# Reading an antibody interface on a YlbF family regulator

The target is a YlbF family regulator from Bacillota, possibly just one domain of it.

Target sequence: MFFEFKEGSFLALIEKAKELGREIKNSSEYQDLKKKEQGLSDDPEAKEILEQVQQVQQQLESAQNMGMQPDQEQINQFNELRQQMHQNDTVSAFAQAQQDLNELMKQVNQAITDGIEEASEDTE

Starting antibody Fv: VH: EVKLEESGGGLVQPGGSMKLSCVASGFDLSKFLMNWVRQSPEKGLDWVAEILSKKYGGVTHYAESVKGRFTISRDDSKNSVYLQMNNLRPEDTGIYYCTPEDFFMQYWGQGTLVTVSA VL: DVVMTQTPLSLPVSLGDQASISCRSSQSLSNGIGINDLHWFLQKPGQSPKLLIYKTSNRASGVPERFSGSGSGTDFTLKISRVEAEDLGVYFCSQSSLLTITFGGGTKLEIK

Here is the predicted structure of the unmutated complex.
């Protein structure tokens, strides 16, 4: 495939970016994440755990903005949620799938950087 | 006042065994996920093991470097956590701390020193 | 699996200087469920680690306002606006996830 490089070839760059997006969608990491998202939809307990985590995080942020430290009761609530997350296979599987996709995206970003910095060489 | 007191460390030869204890006071350990963390000059702070509360099945997890050799356990009636260490290696040398998973990891004892040397 | 990299390993300062310590994770600490926590600890000579900053930017009880934390994703920073003698020691970052807890290698804050 001959790829013509021109200054300001914006449309060709955008089309290559779309091709990369389609390959990411086909990756096992992306497909696994979509599967685990469906698992969350099918598990009301997992959804409730995640909602409570968001509430606790908001409470902690609000407490800090007011110069307050969490009390023992809030600490106990967080500890309970942390253990519920550790024990719930649906939440754990989703968290792992998200980490795997994030790792793939880090590798993709590094490859883009490598391509920008790659010297011209007579290698194929 | 919350206190965590680690004990049971000492000098041991490679291949030996040792059991560490952690006793909590001012704090109900039975409701918490508990950790062992170690510190060495060469590797810094290094997570070792965790155990969930009995309510969540007492499930245990281990760092890969200690899996199969170390066993974490708890005795809630004594407000205590233990670490049985078998087949000890020189790289296991360090100060061992127990800590609750309490959102912040804010409670650390003074630790107990384990030295594995011939 | 998550590697925490701290820079610099040693940070010589004069009293009253501003200090900045970096912690970088090998994976993003933002995974969509919000439980990956980043903390900062100070260990003074002969003492156990003590919590300084929890969950990226929250000061622990009794920690002076000259300490601040920031960051997201893979890049996190601890700043000390005016270093005092009591601030000297080794600073560690840590992260926890559902699977592992890992620590940075430490940054020694010391007098020039």
């Amino acid at each position: 495939m001959f790829f013509e490089f021109k200054e300001g070839s914006f449309l060709a760059l955008i089309e290559k970016a779309k091709e990369l997006g389609r390959e990411i969608k086909n990756s096992s990491e992306y497909q696994d994440l979509k599967k685990k998202e469906q698992g969350l939809s099918d598990d009301p307990e997992a959804k409730e755990i995640l909602e409570q985590v968001q509430q606790v995080q908001q409470q902690l942020e609000s407490a800090q903005n007011m110069g307050m430290q969490p009390d023992q009761e809030q600490i106990n609530q967080f500890n309970e949620l942390r253990q519920q997350m550790h024990q719930n296979d649906t939440v754990s599987a989703f968290a792992q799938a998200q980490q795997d996709l994030n790792e793939l995206m880090k590798q993709v970003n590094q490859a883009i950087t490598d391509g920008i910095e790659e010297a011209s060489e007579d290698t194929e | 006042e919350v206190k965590l007191e680690e004990s049971g460390g000492g000098l041991v030869q490679p291949g030996g065994s040792m059991k560490l204890s952690c006793v909590a006071s001012g704090f109900d350990l039975s409701k918490f996920l508990m950790n062992w963390v170690r510190q060495s000059p060469e590797k810094g702070l290094d997570w070792v093991a965790e155990i969930l509360s009995k309510k969540y099945g007492g499930v245990t997890h281990y760092a890969e470097s200690v899996k199969g050799r170390f066993t974490i356990s708890r005795d809630d009636s004594k407000n205590s956590v233990y670490l049985q260490m078998n087949n000890l290696r020189p790289e296991d040398t360090g100060i061992y701390y127990c800590t609750p998973e309490d959102f912040f990891m804010q409670y650390w004892g003074q630790g107990t020193l384990v030295t594995v040397s011939a | 699996d998550v590697v925490m990299t701290q820079t610099p390993l040693s940070l010589p300062v004069s009293l009253g200087d501003q200090a900045s310590i970096s912690c970088r994770s090998s994976q993003s600490l933002s995974n969509g469920i919000g439980i990956n926590d980043l903390h900062w600890f100070l260990q003074k000579p002969g003492q156990s680690p003590k919590l300084l900053i929890y969950k990226t930017s929250n000061r622990a009880s009794g920690v002076p306002e000259r300490f601040s934390g920031s960051g997201s994703g893979t890049d996190f920073t601890l700043k000390i606006s005016r270093v005092e003698a009591e601030d000297l020691g080794v600073y560690f970052c840590s992260q926890s996830s559902l699977l592992t807890i890992t620590f940075g290698g430490g940054t020694k804050l010391e007098i020039k």

The site is mostly helical. It combines the target's hydrophobic Leu50, Val53, Leu60, Phe78, Met85 and Phe94 with its polar Asn79, Glu80, Arg82, Gln83 and His86.

Every structure here is modeled, and every verdict on binding is a prediction drawn from that model, not a measurement. Numbering runs sequentially along each chain, rather than by an antibody scheme. Each design is compared with the baseline, the best design so far.

## Heavy-chain Leu33Tyr and light-chain Asn31His

Heavy-chain Leu33, in CDR-H1, rests against target Gln83 and His86, and its backbone bonds to Asn79. Light-chain Asn31 grazes target Phe94. Is there room for rings at both positions?

The design ranks lower. It yields no reliable pose, so crowding is only a guess.

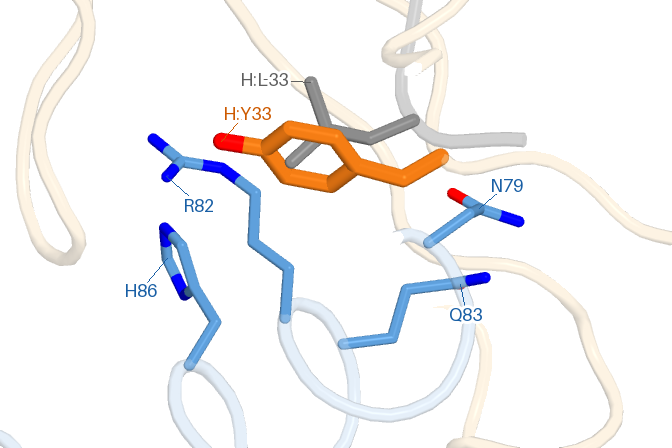
Heavy-chain Leu33Tyr is shown near target Asn79, Arg82, Gln83 and His86, with the old side chain gray, the new one orange and target residues blue. The close-ups each come from a single predicted structure, whose polar contacts are dashed; a bond that most other predictions lack is treated as absent in the text.

## Heavy-chain Phe103Tyr and light-chain Ser97Asn

Heavy-chain Phe103, in CDR-H3, lies against target Leu60 and Phe78. Light-chain Ser97 brushes target Arg82, His86 and Gln99. What do an added hydroxyl and an amide bring?

The pair is predicted to be strongly advantageous and becomes the baseline. In a shifted pose, heavy-chain Tyr103 keeps the old packing, adds target Ile75, and hydrogen-bonds to Gln64 and, through its backbone, Asn79. Light-chain Asn97 makes no lasting contact. Tyrosine plausibly suits a greasy patch with a polar rim, though neither replacement is tested alone.

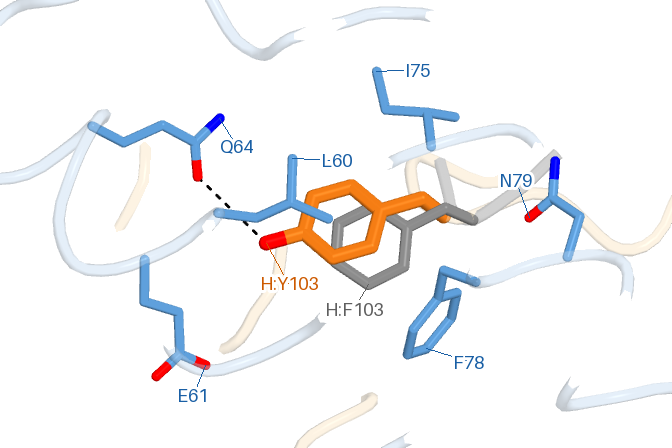
Heavy-chain Phe103Tyr is shown with target Leu60, Gln64, Ile75, Phe78 and Asn79.

## Heavy-chain Lys31Thr/Leu33Asp

Heavy-chain Lys31 bonds to target Gln83 through its backbone, while heavy-chain Leu33 leans on Gln83 and His86. Do small polar residues suit these polar neighbors?

The calculation strongly disfavors them, and no trustworthy pose emerges. Burying a charge where leucine sat could be costly, but no contacts confirm it.

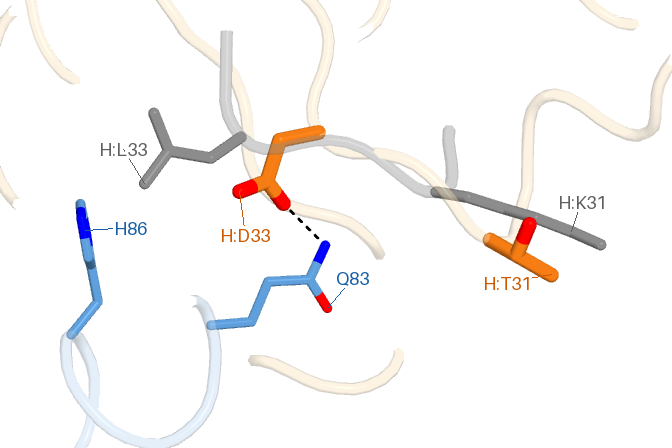
Heavy-chain Lys31Thr/Leu33Asp is shown beside target Gln83 and His86.

## Heavy-chain Tyr103Phe/Phe104Tyr

Heavy-chain Tyr103 combines packing with bonds to target Gln64 and Asn79, and heavy-chain Phe104 covers target Pro70 and Ile75. Can the hydroxyl move one position along?

This design ranks far lower. The pose shifts, and heavy-chain Phe103 touches target Leu60, Pro70 and Ile75 but forms neither bond. Heavy-chain Tyr104 meets target Phe78. The hydroxyl's placement seems to matter.

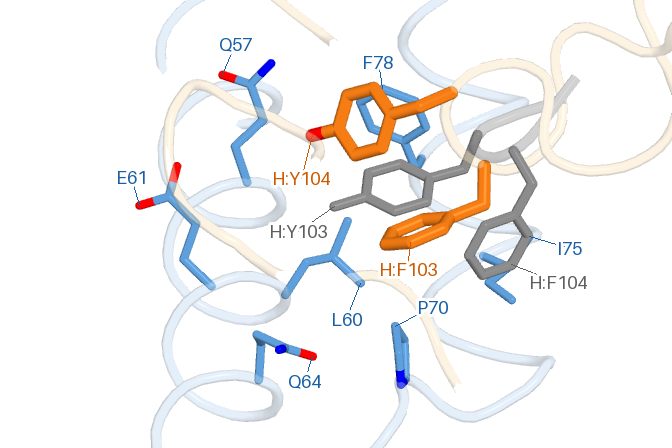
Heavy-chain Tyr103Phe/Phe104Tyr is shown with target Leu60, Gln64, Pro70, Ile75 and Phe78.

## Heavy-chain Glu101Asp/Phe104Val

Heavy-chain Glu101 forms a salt bridge with target Arg82 and a hydrogen bond to His86. Heavy-chain Phe104 contacts target Pro70 and Ile75. What happens when both shrink?

The change is predicted to be severely damaging. As the pose moves, heavy-chain Asp101 keeps the salt bridge but loses target His86, and heavy-chain Val104 has no stable partner. Aspartate may be too short to serve both target residues.

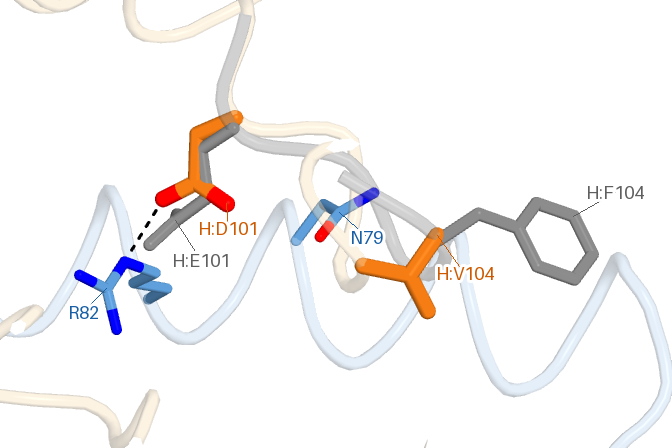
Heavy-chain Glu101Asp/Phe104Val is shown near target Asn79 and Arg82, with the old binder laid onto the new pose.

## Heavy-chain Glu101Asp/Phe104Ile and light-chain Asn31Asp/Ile33Leu

Heavy-chain Glu101 again starts on target Arg82 and His86, and heavy-chain Phe104 on Pro70 and Ile75. In CDR-L1, light-chain Asn31 skims target Gln98, and light-chain Ile33 sits against Leu50, Met85 and Phe94. How does this wider combination fare?

It is disfavored by the calculation. In the altered pose, light-chain Asp31 gains a salt bridge to target Lys106, and light-chain Leu33 touches Leu50 and Ala95. Heavy-chain Asp101 again misses target His86, and heavy-chain Ile104 only grazes Gln69. The new bridge apparently cannot offset the losses.

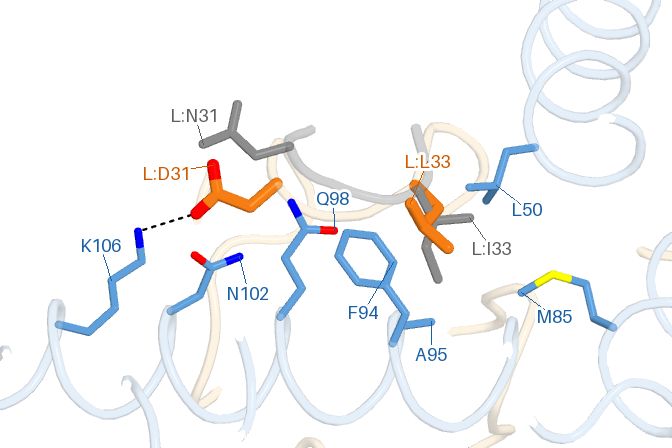
Light-chain Asn31Asp/Ile33Leu is shown with target Leu50, Met85, Phe94, Ala95 and Lys106.

## Light-chain Gly32Asp/Lys55Leu

Light-chain Gly32 lightly touches target Gln98, and light-chain Lys55, in CDR-L2, brushes Gln57 and Phe78. Are such marginal positions free to change?

The design ranks below the baseline. Light-chain Leu55 reaches target Leu60, while light-chain Asp32 finds no steady partner. The pose shifts, and heavy-chain Tyr103 loses that same leucine, so the new packing may merely displace the old.

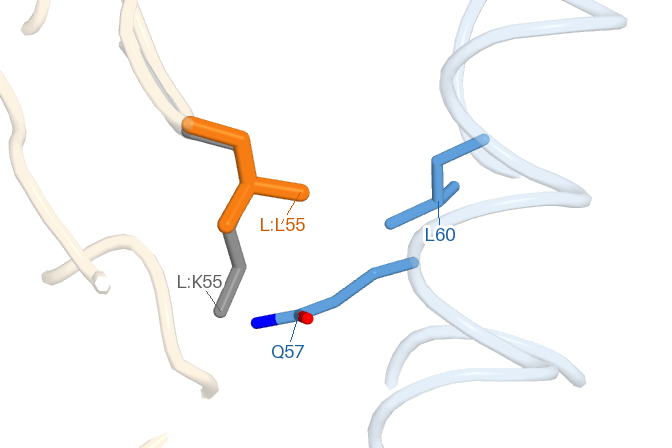
Light-chain Lys55Leu is shown near target Gln57 and Leu60, with the old binder laid onto the new pose.

## Heavy-chain Leu52Asp/Asp102Leu

Heavy-chain Leu52, in CDR-H2, lies against target His86 and Gln87, and heavy-chain Asp102 hydrogen-bonds to Asn79. Can the leucine and the acid trade places?

The prediction is heavily damaging, with no dependable pose to inspect. Each replacement plausibly removes the chemistry its neighbors suit.

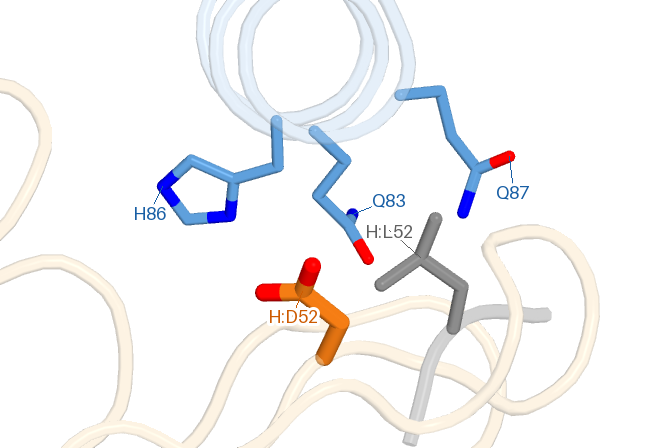
Heavy-chain Leu52Asp is shown with target Gln83, His86 and Gln87.

## Light-chain Lys55Ser/Leu99Pro

Light-chain Lys55 has only glancing contact with target Gln57 and Phe78. Light-chain Leu99, in CDR-L3, nestles against target Met85, His86, Ser92 and Ala95. What follows from trimming both?

The pair is predicted to be tolerated, ranking about level, and the baseline stays. Light-chain Pro99 retains only faint contacts, but the pose shifts and the backbone of light-chain Ser55 bonds to target Gln64. Gains and losses may cancel.

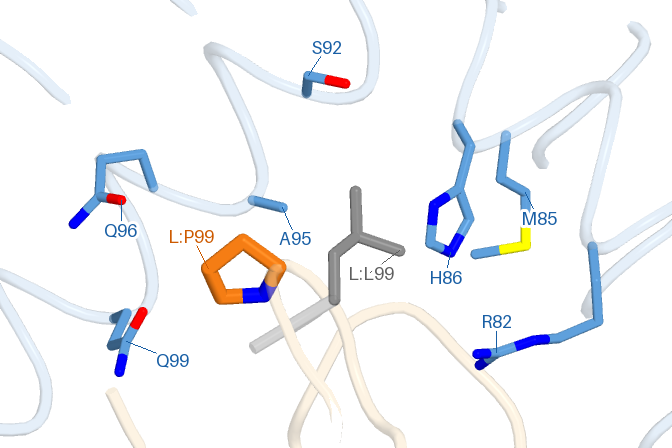
Light-chain Leu99Pro is shown with target Met85, His86, Ser92, Ala95, Gln96 and Gln99.

## Heavy-chain Asp102Tyr and light-chain Gly34Pro

Heavy-chain Asp102 bonds to target Asn79, and light-chain Gly34 skims Gln54 and Gln57. Do a larger side chain and a stiffer loop help?

The design ranks much lower. Heavy-chain Tyr102 holds target Asn79 only through its backbone, light-chain Pro34 makes no consistent contact, and heavy-chain Glu101 loses its bond to target His86. Lost hydrogen bonding or loop strain could be responsible.

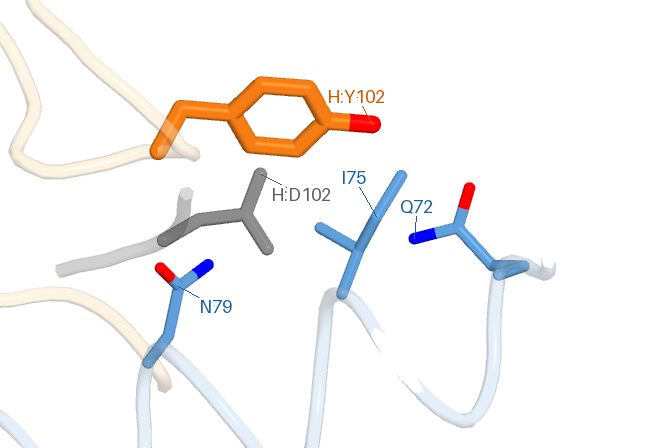
Heavy-chain Asp102Tyr is shown with target Gln72, Ile75 and Asn79.

## Light-chain Asn31Glu/Ile35Leu

Light-chain Asn31 grazes target Gln98, while light-chain Ile35 contacts Val53 and Met85. Do an added charge and a moved branch matter?

The calculation favors this design, which becomes the baseline. Light-chain Leu35 keeps both partners, adds target Gln57 and Phe78, and bonds to Gln57 through its backbone. Light-chain Glu31 remains peripheral. Leucine's shape may fill this surface better, although the two effects are not separated.

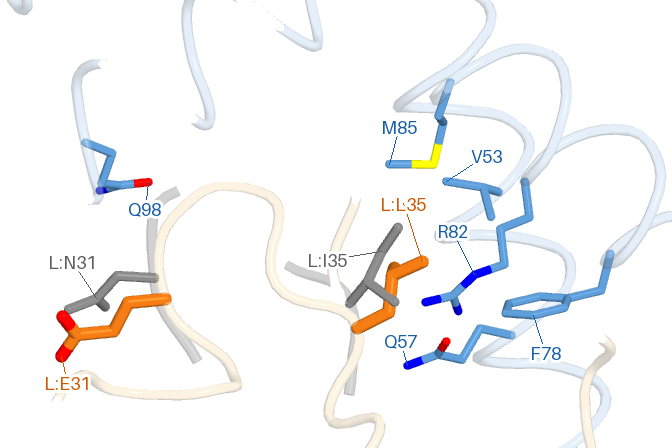
Light-chain Asn31Glu/Ile35Leu is shown with target Val53, Gln57, Phe78, Met85 and Gln98.

## Heavy-chain Phe32Asn/Leu52Gln/Phe104Met and light-chain Ile33Phe

Heavy-chain Phe32 brushes target Asn79 and Gln83, heavy-chain Leu52 meets His86 and Gln87, and heavy-chain Phe104 touches Ile75. Light-chain Ile33 lies against target Leu50, Phe94 and Ala95. What comes of redistributing the bulk?

The result is strongly disfavored. Light-chain Phe33 spreads to target Leu40, Met85 and Val91, and heavy-chain Gln52 bonds to His86, while heavy-chain Asn32 and Met104 touch only weakly. Heavy-chain Leu33 and Glu101 both lose target His86, which may outweigh the added packing.

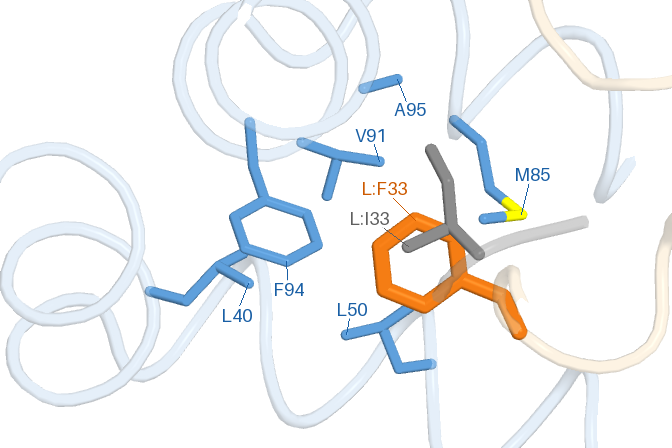
Light-chain Ile33Phe is shown with target Leu40, Leu50, Met85, Val91, Phe94 and Ala95.

## Heavy-chain Leu33Pro/Tyr103Phe

Heavy-chain Leu33 rests on target Gln83 and His86. Heavy-chain Tyr103 spans target Leu60, Ile75 and Phe78 and bonds to Gln64 and Asn79. Will nonpolar rings serve here?

The design falls far down the ranking. Heavy-chain Pro33 keeps only target Gln83, and heavy-chain Phe103 only Phe78. Either loss could explain it, though the result again fits a preference for tyrosine.

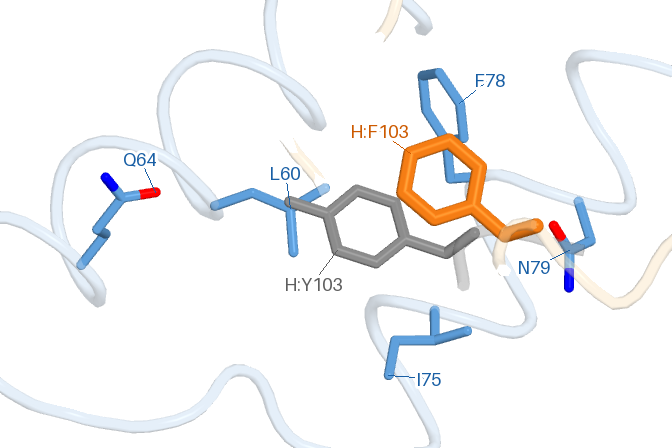
Heavy-chain Tyr103Phe is shown with target Leu60, Gln64, Ile75, Phe78 and Asn79.

## Light-chain Leu98Pro/Leu99Ile

Light-chain Leu98 covers target Met85, His86 and Val91, and light-chain Leu99 now lies along Ala95, Gln96 and Gln99. Are other hydrophobic shapes equivalent?

These replacements are predicted to be damaging. Light-chain Pro98 contacts target Ala95 and makes a backbone bond to Arg82, while light-chain Ile99 moves to His86. Neither covers target Met85, a possible cost.

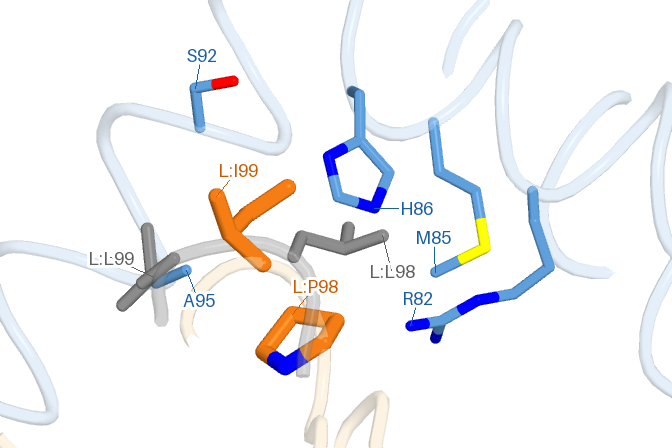
Light-chain Leu98Pro/Leu99Ile is shown with target Arg82, Met85, His86 and Ala95, with the old binder laid onto the new pose.

## Heavy-chain Phe104Val and light-chain Ser30Asp/Ile33Val/Thr56Val

Heavy-chain Phe104 touches target Ile75, and light-chain Ile33 touches Leu50, Phe94 and Ala95. Light-chain Ser30 and Thr56 have no regular partners. What happens when two contacts shrink and the periphery changes?

The design ranks higher and becomes the baseline. Heavy-chain Val104 merely grazes target Ile75, light-chain Val33 keeps Phe94 and Ala95, and light-chain Asp30 and Val56 stay unengaged. These contacts do not explain the gain. Elsewhere, heavy-chain Glu101 settles against target His86, and light-chain Lys55 is no longer near the like-charged target Arg82, which may help. Heavy-chain Val104 also appeared in a strongly disfavored design, so context evidently matters.

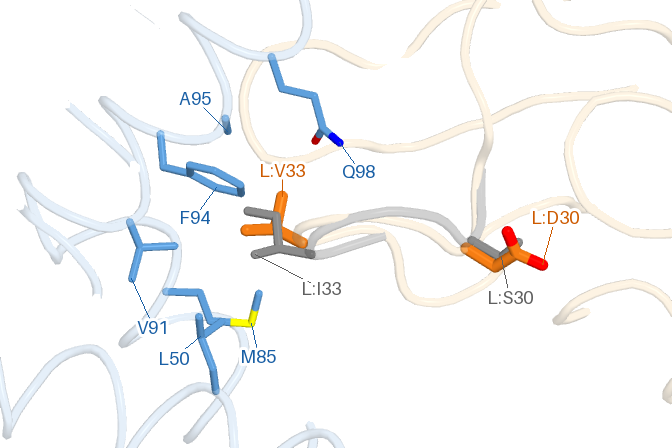
Light-chain Ser30Asp/Ile33Val is shown with target Leu50, Phe94, Ala95 and Gln98.

## What the target wants

That design is the overall best, ranking far above the start with a confidently predicted interface. It carries heavy-chain Phe103Tyr/Phe104Val and light-chain Ser30Asp/Asn31Glu/Ile33Val/Ile35Leu/Thr56Val/Ser97Asn.

Final sequence: VH: EVKLEESGGGLVQPGGSMKLSCVASGFDLSKFLMNWVRQSPEKGLDWVAEILSKKYGGVTHYAESVKGRFTISRDDSKNSVYLQMNNLRPEDTGIYYCTPEDYVMQYWGQGTLVTVSA VL: DVVMTQTPLSLPVSLGDQASISCRSSQSLDEGVGLNDLHWFLQKPGQSPKLLIYKVSNRASGVPERFSGSGSGTDFTLKISRVEAEDLGVYFCSQSNLLTITFGGGTKLEIK

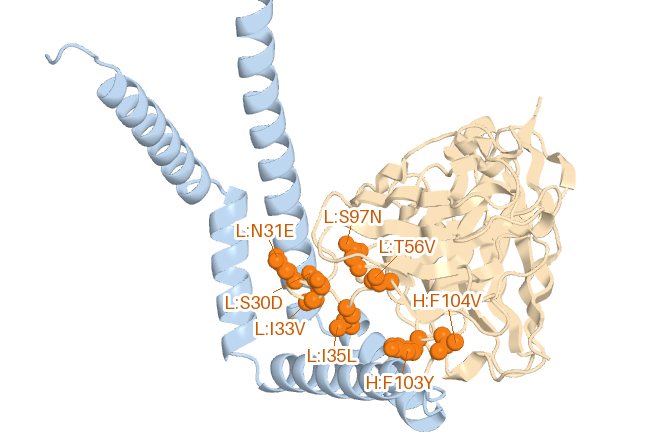
The final complex shows the target in pale blue, the binder in pale orange and side chains changed from the start as orange spheres.

The predictions favor tyrosine at heavy-chain 103, covering target Leu60, Ile75 and Phe78 while bonding to Gln64. They favor glutamate at heavy-chain 101, reaching both target Arg82 and His86, and aspartate at heavy-chain 102, facing Asn79. Leucines at heavy-chain 33 and 52 flank target His86, while the untested heavy-chain Ser53, Lys55 and Tyr56 hold the stretch around target Glu80 and Gln83.

Moderate aliphatic residues suit the remaining patches in the models: light-chain Leu35 and Leu98 around target Met85, and light-chain Val33 against Phe94 and Ala95.

The predictions argue against removing the heavy-chain Tyr103 hydroxyl, shortening heavy-chain Glu101, replacing the leucines that flank target His86, or adding contacts at the expense of that network. Because replacements always came in groups, each preference remains an inference.